Mutating a minibinder against a LuxR-type helix-turn-helix domain

Target, an HTH luxR-type domain-containing protein from Gammaproteobacteria: MYECYRRCCPFNRSAAPLTKRELECLNWAAAGKTSWEIGHILGISERTVNFHIGNCMQKTNSANRQQAISKCLSIEIISCGTF

Starting minibinder, 94 residues: SLEKLVEAAEKVSKSKSSEDIIEALEYLKENGVLGESTADLMIENLKKEGDREVASDISLSEMADNPELRKAVLEKASPEIKKRFERIVKSLDQ

Co-folded model of the target and the binder:
């Protein structure tokens, strides 16, 4: 449901919510796409994808991309079709 | 005005001056095109990394999400920016 990606992140209560673009990037990353592939899907550069995922890590207090994905899957603001 | 917002997005994409890009990003933030957290993180990234491509991609992507701004960019932007913008629009609409 669309309501999920506007919730405040419980892992960093002072952070802004994840944006639509941040969620899109993280969703594709959870599905196993590389940043290069995600850039092609969204019409933006690989560097911009990495920027969005880096923001996800900061907003979720994650040390790496995989931790950000795991946290966001656990509260169902993203989904992975490969699980 | 819509014209000034399009001009700001073009400045982000075309300017060679980080200060001009930051000023344009601040304008887009003040007018609600960029969310406050996104704009602040973009400006921080630009100051540290000098990564103008990131600023350009994000500014255009946010304008593409707003139908009124999308139409304004397609009507008023330079050919180079319009071509890039059309690619972003096509990808987002899939």
């Amino acid at each position: 449901m669309y309501e999920c990606y506007r919730r405040c992140c419980p892992f960093n209560r002072s952070a802004a919510p994840l944006t639509k673009r941040e969620l899109e990037c993280l969703n594709w990353a959870a599905a196993g796409k590389t940043s290069w592939e995600i850039g092609h899907i969204l019409g933006i550069s690989e560097r911009t994808v990495n920027f969005h995922i880096g923001n996800c890590m900061q907003k979720t207090n994650s040390a790496n991309r995989q931790q950000a994905i795991s946290k966001c899957l656990s509260i169902e603001i993203i989904s992975c079709g490969t699980f | 005005s819509l014209e000034k917002l399009v001009e700001a997005a073009e400045k982000v994409s075309k300017s060679k001056s980080s200060e001009d890009i930051i000023e344009a990003l601040e304008y887009l933030k003040e007018n609600g095109v960029l969310g406050e957290s996104t704009a602040d993180l973009m400006i921080e990234n630009l100051k540290k990394e000098g990564d103008r491509e990131v600023a350009s991609d994000i500014s255009l992507s946010e304008m593409a999400d707003n139908p009124e701004l999308r139409k304004a960019v397609l009507e008023k932007a330079s050919p180079e920016i319009k071509k890039r913008f059309e690619r972003i629009v096509k990808s987002l609409d899939q």

The site centred on a helical stretch of the target carrying Arg47, Thr48, Phe51, His52 and Asn55, with the Gly43 to Ser45 loop and the basic pair Lys20 and Arg21 nearby. The binder met it mainly with helices 3 and 4, helped by helix 6. All structures and binding effects here were inferred by computation, and none was observed experimentally. Mutations were always in the binder and were made on the incumbent, meaning the best design up to that point.

1. With asparagine in place of Ile88, predicted binding strength was lower than for the starting design, which stayed the incumbent. Ile88, in helix 6, had only grazed target Gly43, and the asparagine brushed target Leu42, Gly43 and Ile44. A polar amide may have suited this greasy neighbourhood less well, though such light contacts explained little.

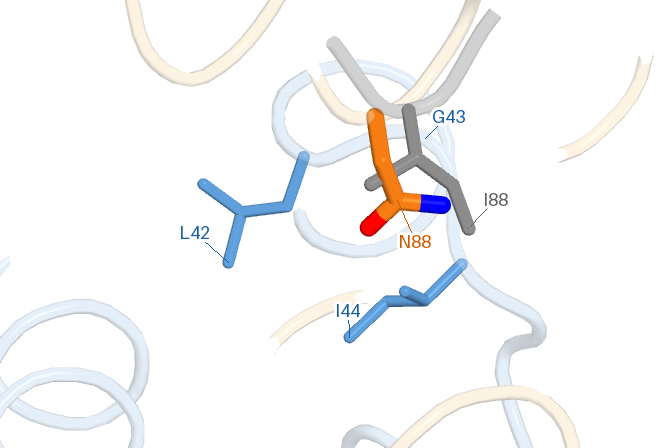
Asparagine in place of Ile88 near target Leu42, Gly43 and Ile44, with the old side chain gray, the new one orange and target residues blue. Throughout, dashed lines are the polar contacts of just the one model drawn; only those that persist from model to model count as bonds in the text.

2. Should the binder carry isoleucine in place of Ser61, its affinity was predicted to fall sharply. Ser61, in helix 4, had hydrogen-bonded to target Arg21 through its backbone, and the mutant could not be placed reliably on the target. Isoleucine has the same backbone groups, so the likelier trouble was a bulky, branched side chain in a tight spot.

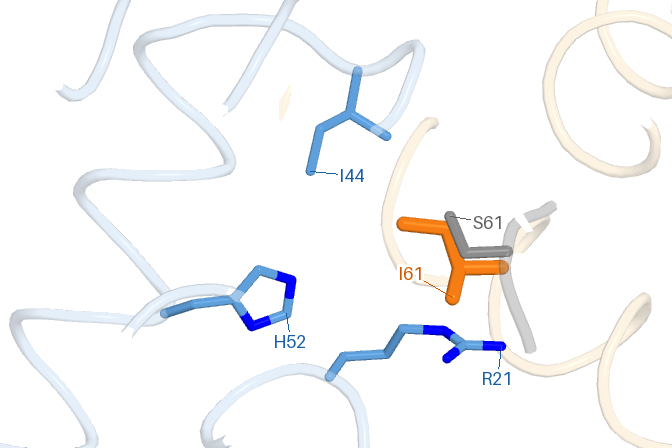
Isoleucine in place of Ser61, with target Arg21, Ile44 and His52.

3. Carrying alanine in place of Met42, the modelled complex appeared more stable, and this mutant became the incumbent. The methionine in helix 3 had rested on target Phe51, which alanine scarcely reached. Meanwhile, binder Ser37 gained a hydrogen bond to target Lys59. Removing a long side chain perhaps let the helix settle more comfortably against the target.

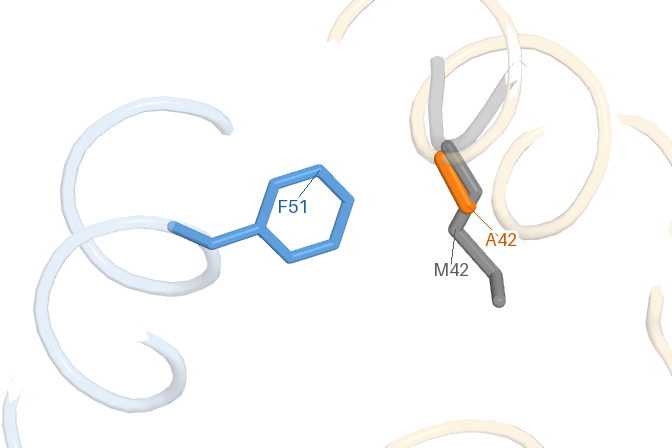
Alanine in place of Met42, beside target Phe51.

4. Predicted binding for the mutant with glutamate in place of Asp51 was weaker than for the incumbent. Either acid, sitting in the loop before helix 4, lay against target Arg47 and formed a salt bridge with it. Binder Ser61 picked up packing on target Arg21, but Ser37 lost its bond to target Lys59. With the charge unchanged, the extra length may have nudged the binder out of position.

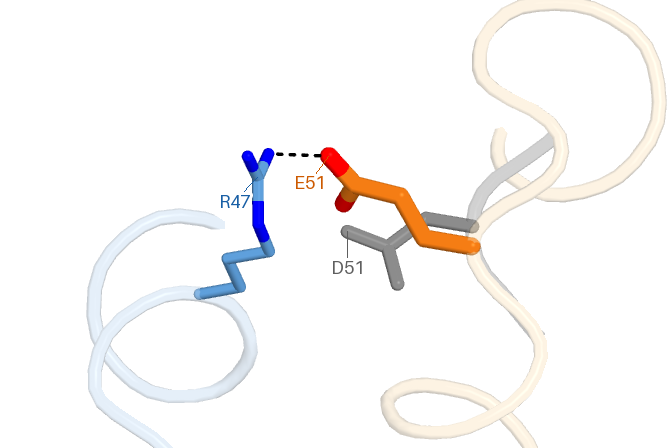
Glutamate in place of Asp51, with target Arg47.

5. With phenylalanine in place of Ser37, affinity was expected to drop steeply. This helix 3 position traded its hydrogen bond to target Lys59 for packing on that lysine and on target Ala16. Binder Ser61 gained contact with target Arg21, while Ser91 lost its hydrogen bond to the backbone of target Gly43. In these surroundings, the ring apparently did not repay the polar contacts given up.

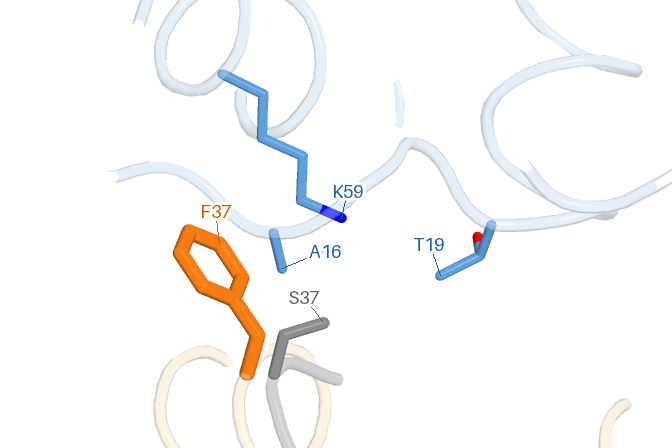
Phenylalanine in place of Ser37, with target Ala16, Thr19 and Lys59.

6. Carrying arginine in place of Leu41, the complex was computed to be less stable than the incumbent's. The arginine, in helix 3, kept leucine's packing on target Phe51 and Asn55 and added a hydrogen bond to Asn55. Binder Ser61, Ile88 and Ser91 also made new contacts, although the bond from Ser37 to target Lys59 disappeared. The contacts alone did not account for the decline.

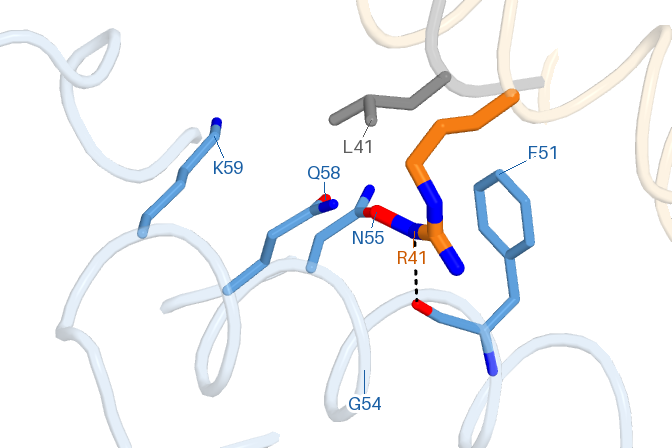
Arginine in place of Leu41, with target Phe51, Asn55 and neighbouring residues.

7. Modelled binding strength with alanine in place of Val54 was far below the incumbent's. Valine, in helix 4, had packed on target Arg47 and Phe51, whereas alanine reached only Phe51. The binder shifted, and its Leu41 left that ring, its Asp57 let go of the target Ser45 backbone, and its Ser37 parted from target Lys59. Valine's nonpolar bulk probably helped seat the whole interface.

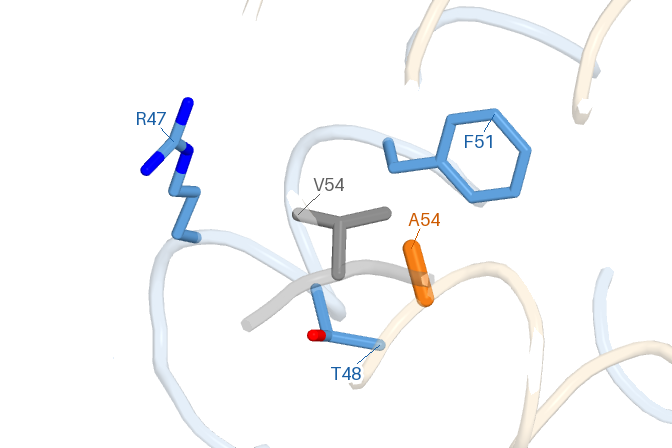
Alanine in place of Val54, with target Arg47, Thr48 and Phe51.

8. Given leucine in place of Glu62, the binder was predicted to lose affinity. The helix 4 glutamate had only skimmed target Arg21, and leucine made no lasting contact. The bond between binder Ser37 and target Lys59 went too. An acid near this basic patch may have supplied attraction even without a salt bridge.

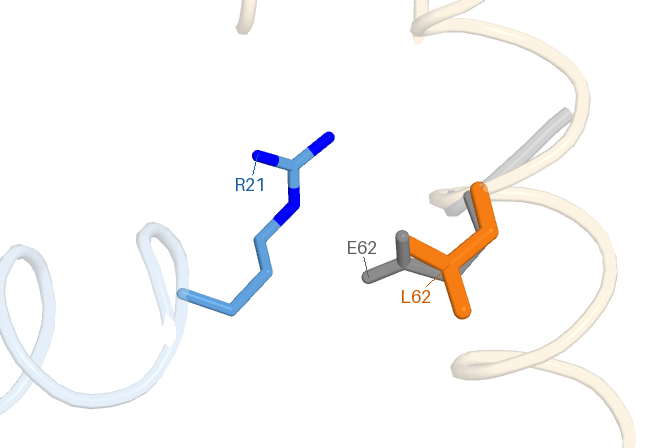
Leucine in place of Glu62, near target Arg21.

9. Carrying methionine in place of Leu41, glutamine in place of both Ala42 and Arg87, and proline in place of Ser91, the modelled complex appeared much less stable. No dependable binding arrangement emerged. Leu41 had packed on target Phe51 and Asn55, and Ser91 on target Leu42. Proline could have disrupted helix 6, but its effect could not be separated from the others.

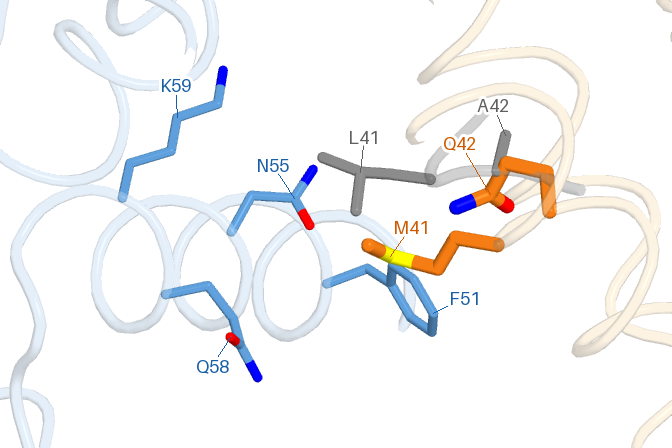
Methionine in place of Leu41 and glutamine in place of Ala42, with target Phe51, Asn55, Gln58 and Lys59.

10. For glutamine in place of Leu41, aspartate in place of Glu53, histidine in place of Arg87 and valine in place of Ser91, predicted binding was far weaker than the incumbent's. The mutant's position on the target was uncertain. The set shortened the acid lying on target Ser45, put an amide against target Phe51 and altered helix 6 beside target Gly43. Any of these might have contributed.

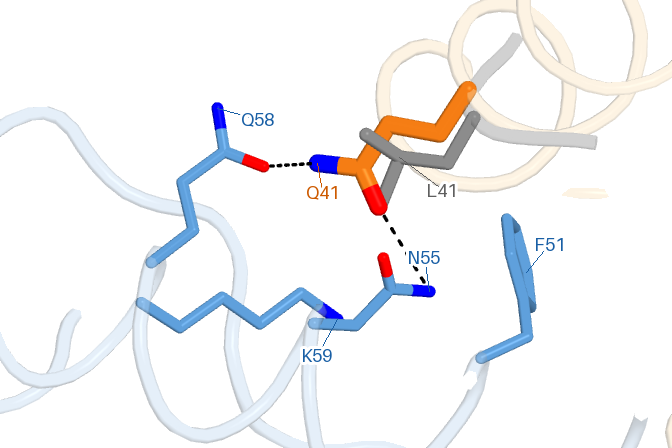
Glutamine in place of Leu41, with target Phe51, Asn55, Gln58 and Lys59.

11. Should the binder carry threonine in place of Leu41, alanine in place of Asn45, methionine in place of Val54 and tyrosine in place of Asp57, its computed affinity would fall greatly. No trustworthy complex was obtained. Leu41, Asn45 and Val54 had all packed on target Phe51, while Asp57 had hydrogen-bonded to target Ser45 and Thr48. Reshaping both the nonpolar and polar centres was plausibly too much, with no single culprit identifiable.

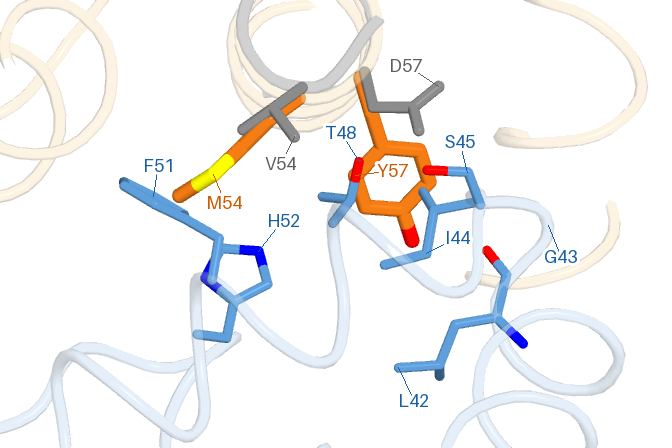
Tyrosine in place of Asp57 and methionine in place of Val54, laid onto the earlier design's pose, with target residues including Ser45, Thr48 and Phe51.

12. Carrying alanine in place of Arg87, the predicted complex was far less stable than the incumbent's. The helix 6 arginine had touched target His40 and Gly43 only lightly, yet without it the binder moved. Its Glu53 gained hydrogen bonds to target Ser45 and Thr48, but Leu41 came off target Phe51 and Asn55, and Ser37 off target Lys59. The arginine may have helped orient the binder more than its faint contacts suggested.

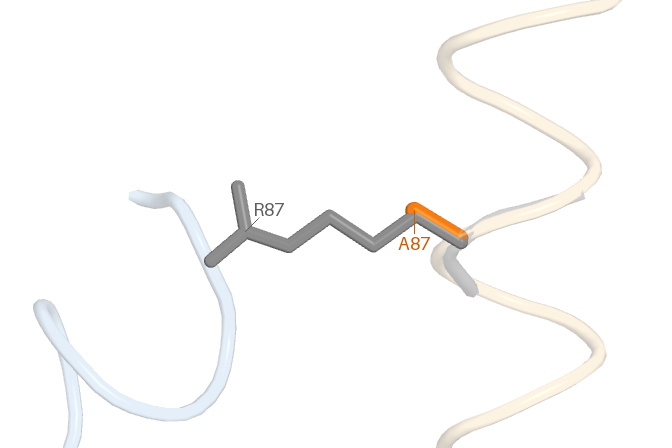
Alanine in place of Arg87, with the old binder laid onto the new pose and no target residue close enough to draw.

13. Binding strength was predicted to be much lower with arginine in place of Asn45, asparagine in place of Asp57, aspartate in place of Leu74 and alanine in place of Ser91. The mutant found no convincing placement. Losing the charge at 57, beside target Ser45 and Thr48, was one possible cause. Leu74, in helix 5, had no consistent target contact, so an acid there might instead have unsettled the binder's fold.

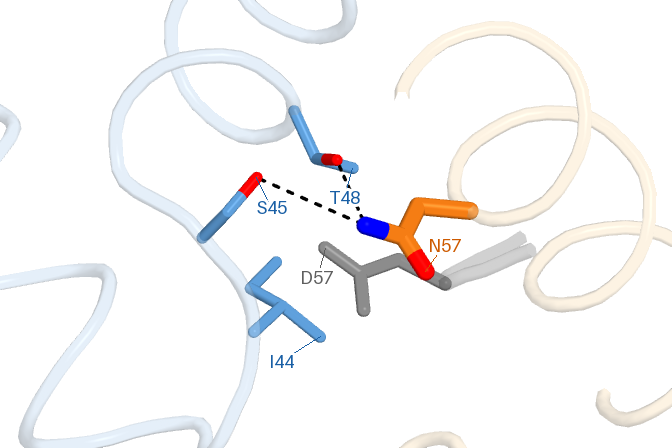
Asparagine in place of Asp57, with target Ile44, Ser45 and Thr48.

14. With methionine in place of Ala42, phenylalanine in place of Ile58, tyrosine in place of Arg87 and glutamine in place of Leu92, affinity was expected to fall a long way. The binding geometry was left unresolved. Ile58, in helix 4, had packed on target Phe51 and His52, and Leu92 on target Arg21. Added bulk at 42 and 58 could have crowded Phe51, although the helix 6 mutations clouded that reading.

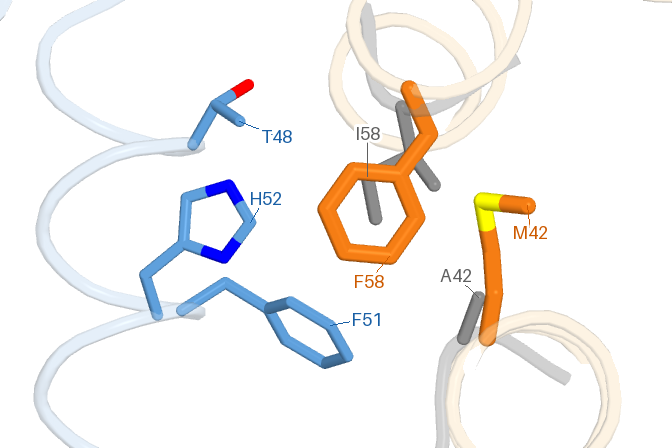
Phenylalanine in place of Ile58 and methionine in place of Ala42, with target Thr48, Phe51 and His52.

15. Carrying tyrosine in place of Asp51, isoleucine in place of Val54, proline in place of Ile58 and glutamine in place of Leu92, the complex appeared far less stable in the model. It had no well-defined arrangement. Tyrosine could not keep the salt bridge to target Arg47, and proline risked kinking helix 4 over target Phe51. Both were reasonable suspects, but neither was tested alone.

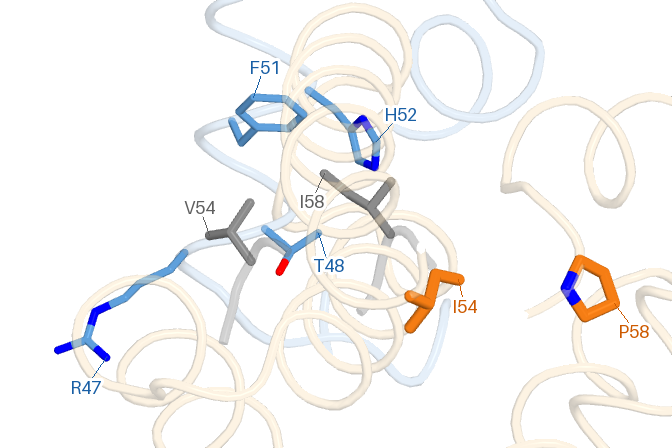
Proline in place of Ile58 and isoleucine in place of Val54, laid onto the earlier design's pose, with target Arg47, Thr48, Phe51 and His52.

16. Computed binding for the mutant with serine in place of Asp57 was far weaker than for the incumbent. The helix 4 aspartate had packed on target Ile44 and Thr48 and hydrogen-bonded to Thr48 and to the side chain and backbone of Ser45. Serine held on to Thr48 only, and binder Glu53 also slipped off target Ser45. A short, neutral hydroxyl seemed unable to replace the carboxylate in this polar niche.

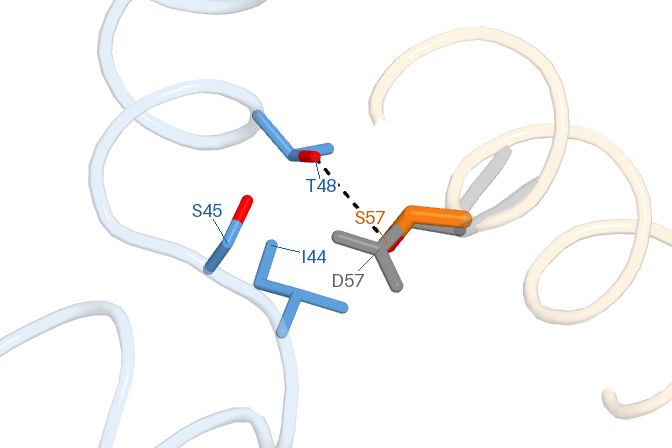
Serine in place of Asp57, with target Ile44, Ser45 and Thr48.

17. Should the binder carry phenylalanine in place of Ser37, arginine in place of Leu41, valine in place of Ile58 and glycine in place of Ser91, its affinity was predicted to rise, and this mutant became the incumbent. The binder shifted. Phe37 now lay on target Asn55, Gln58 and Lys59, while Arg41 packed on target Phe51 and hydrogen-bonded to Asn55. Val58 kept Phe51 but not His52, and Gly91 merely grazed target Glu24. Binder Val54 left target Arg47, which gained a salt bridge from binder Glu49. Binder Glu53 took over the bonds to target Ser45 from Asp57. Phe37 and Arg41 had each been unfavorable alone, so the smaller residues at 58 and 91 may have allowed a pose that suited them, though no mutation could be credited individually.

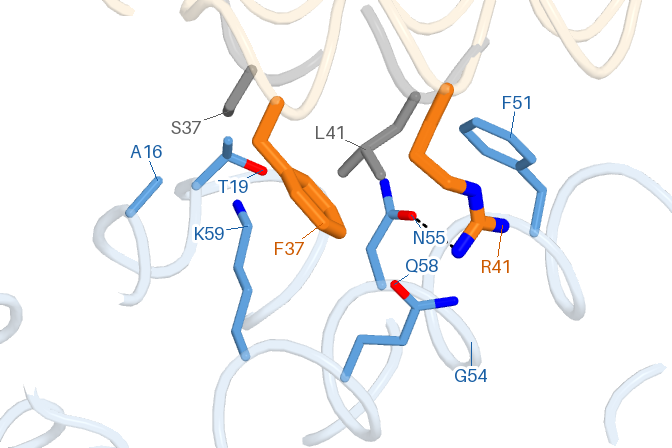
Arginine in place of Leu41 and phenylalanine in place of Ser37, with target residues including Phe51, Asn55, Gln58 and Lys59.

That mutant was the best overall, combining Phe37, Arg41, Ala42, Val58 and Gly91. It had a confidently modelled interface and was predicted to bind far better than the starting design.

Final sequence: SLEKLVEAAEKVSKSKSSEDIIEALEYLKENGVLGEFTADRAIENLKKEGDREVASDVSLSEMADNPELRKAVLEKASPEIKKRFERIVKGLDQ

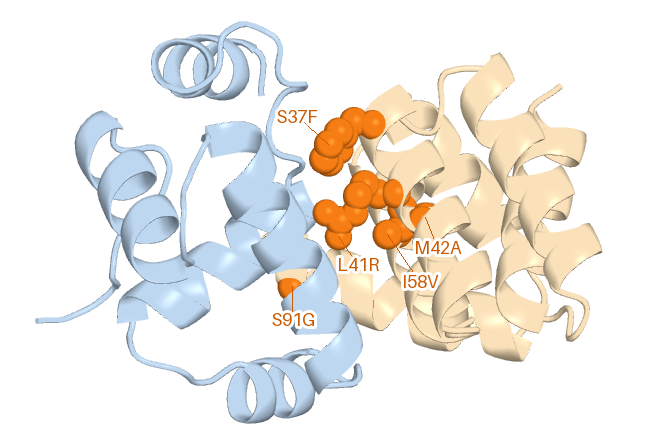
The whole final complex, with the target pale blue, the binder pale orange and side chains that differ from the start as orange spheres.

For this target, the predictions favored a close but uncrowded fit around its Phe51, supplied by binder Val54, Val58, Asn45 and Arg41, with a small residue at 42. They also favored acids along the target's polar and basic surface. Binder Asp51 and Glu49 paired with target Arg47, Glu53 bonded to target Ser45 and Thr48, and Asp57 ended up salt-bridged to target Arg21 and hydrogen-bonded to His52. At the edges, the preferred choices were a small Ser61 against target Arg21, an acidic Glu62, a nonpolar Ile88, and Arg87, which in the final model bonded to the backbone of target His40 and Ile41.

The changes to avoid were trimming binder Val54, Asp57 or Arg87, lengthening Asp51, and putting a bulky branched residue at 61. Phenylalanine at 37 and arginine at 41, facing the target's Asn55 region, were favored only as part of the combination with Val58 and Gly91, so neither should be assumed to help by itself.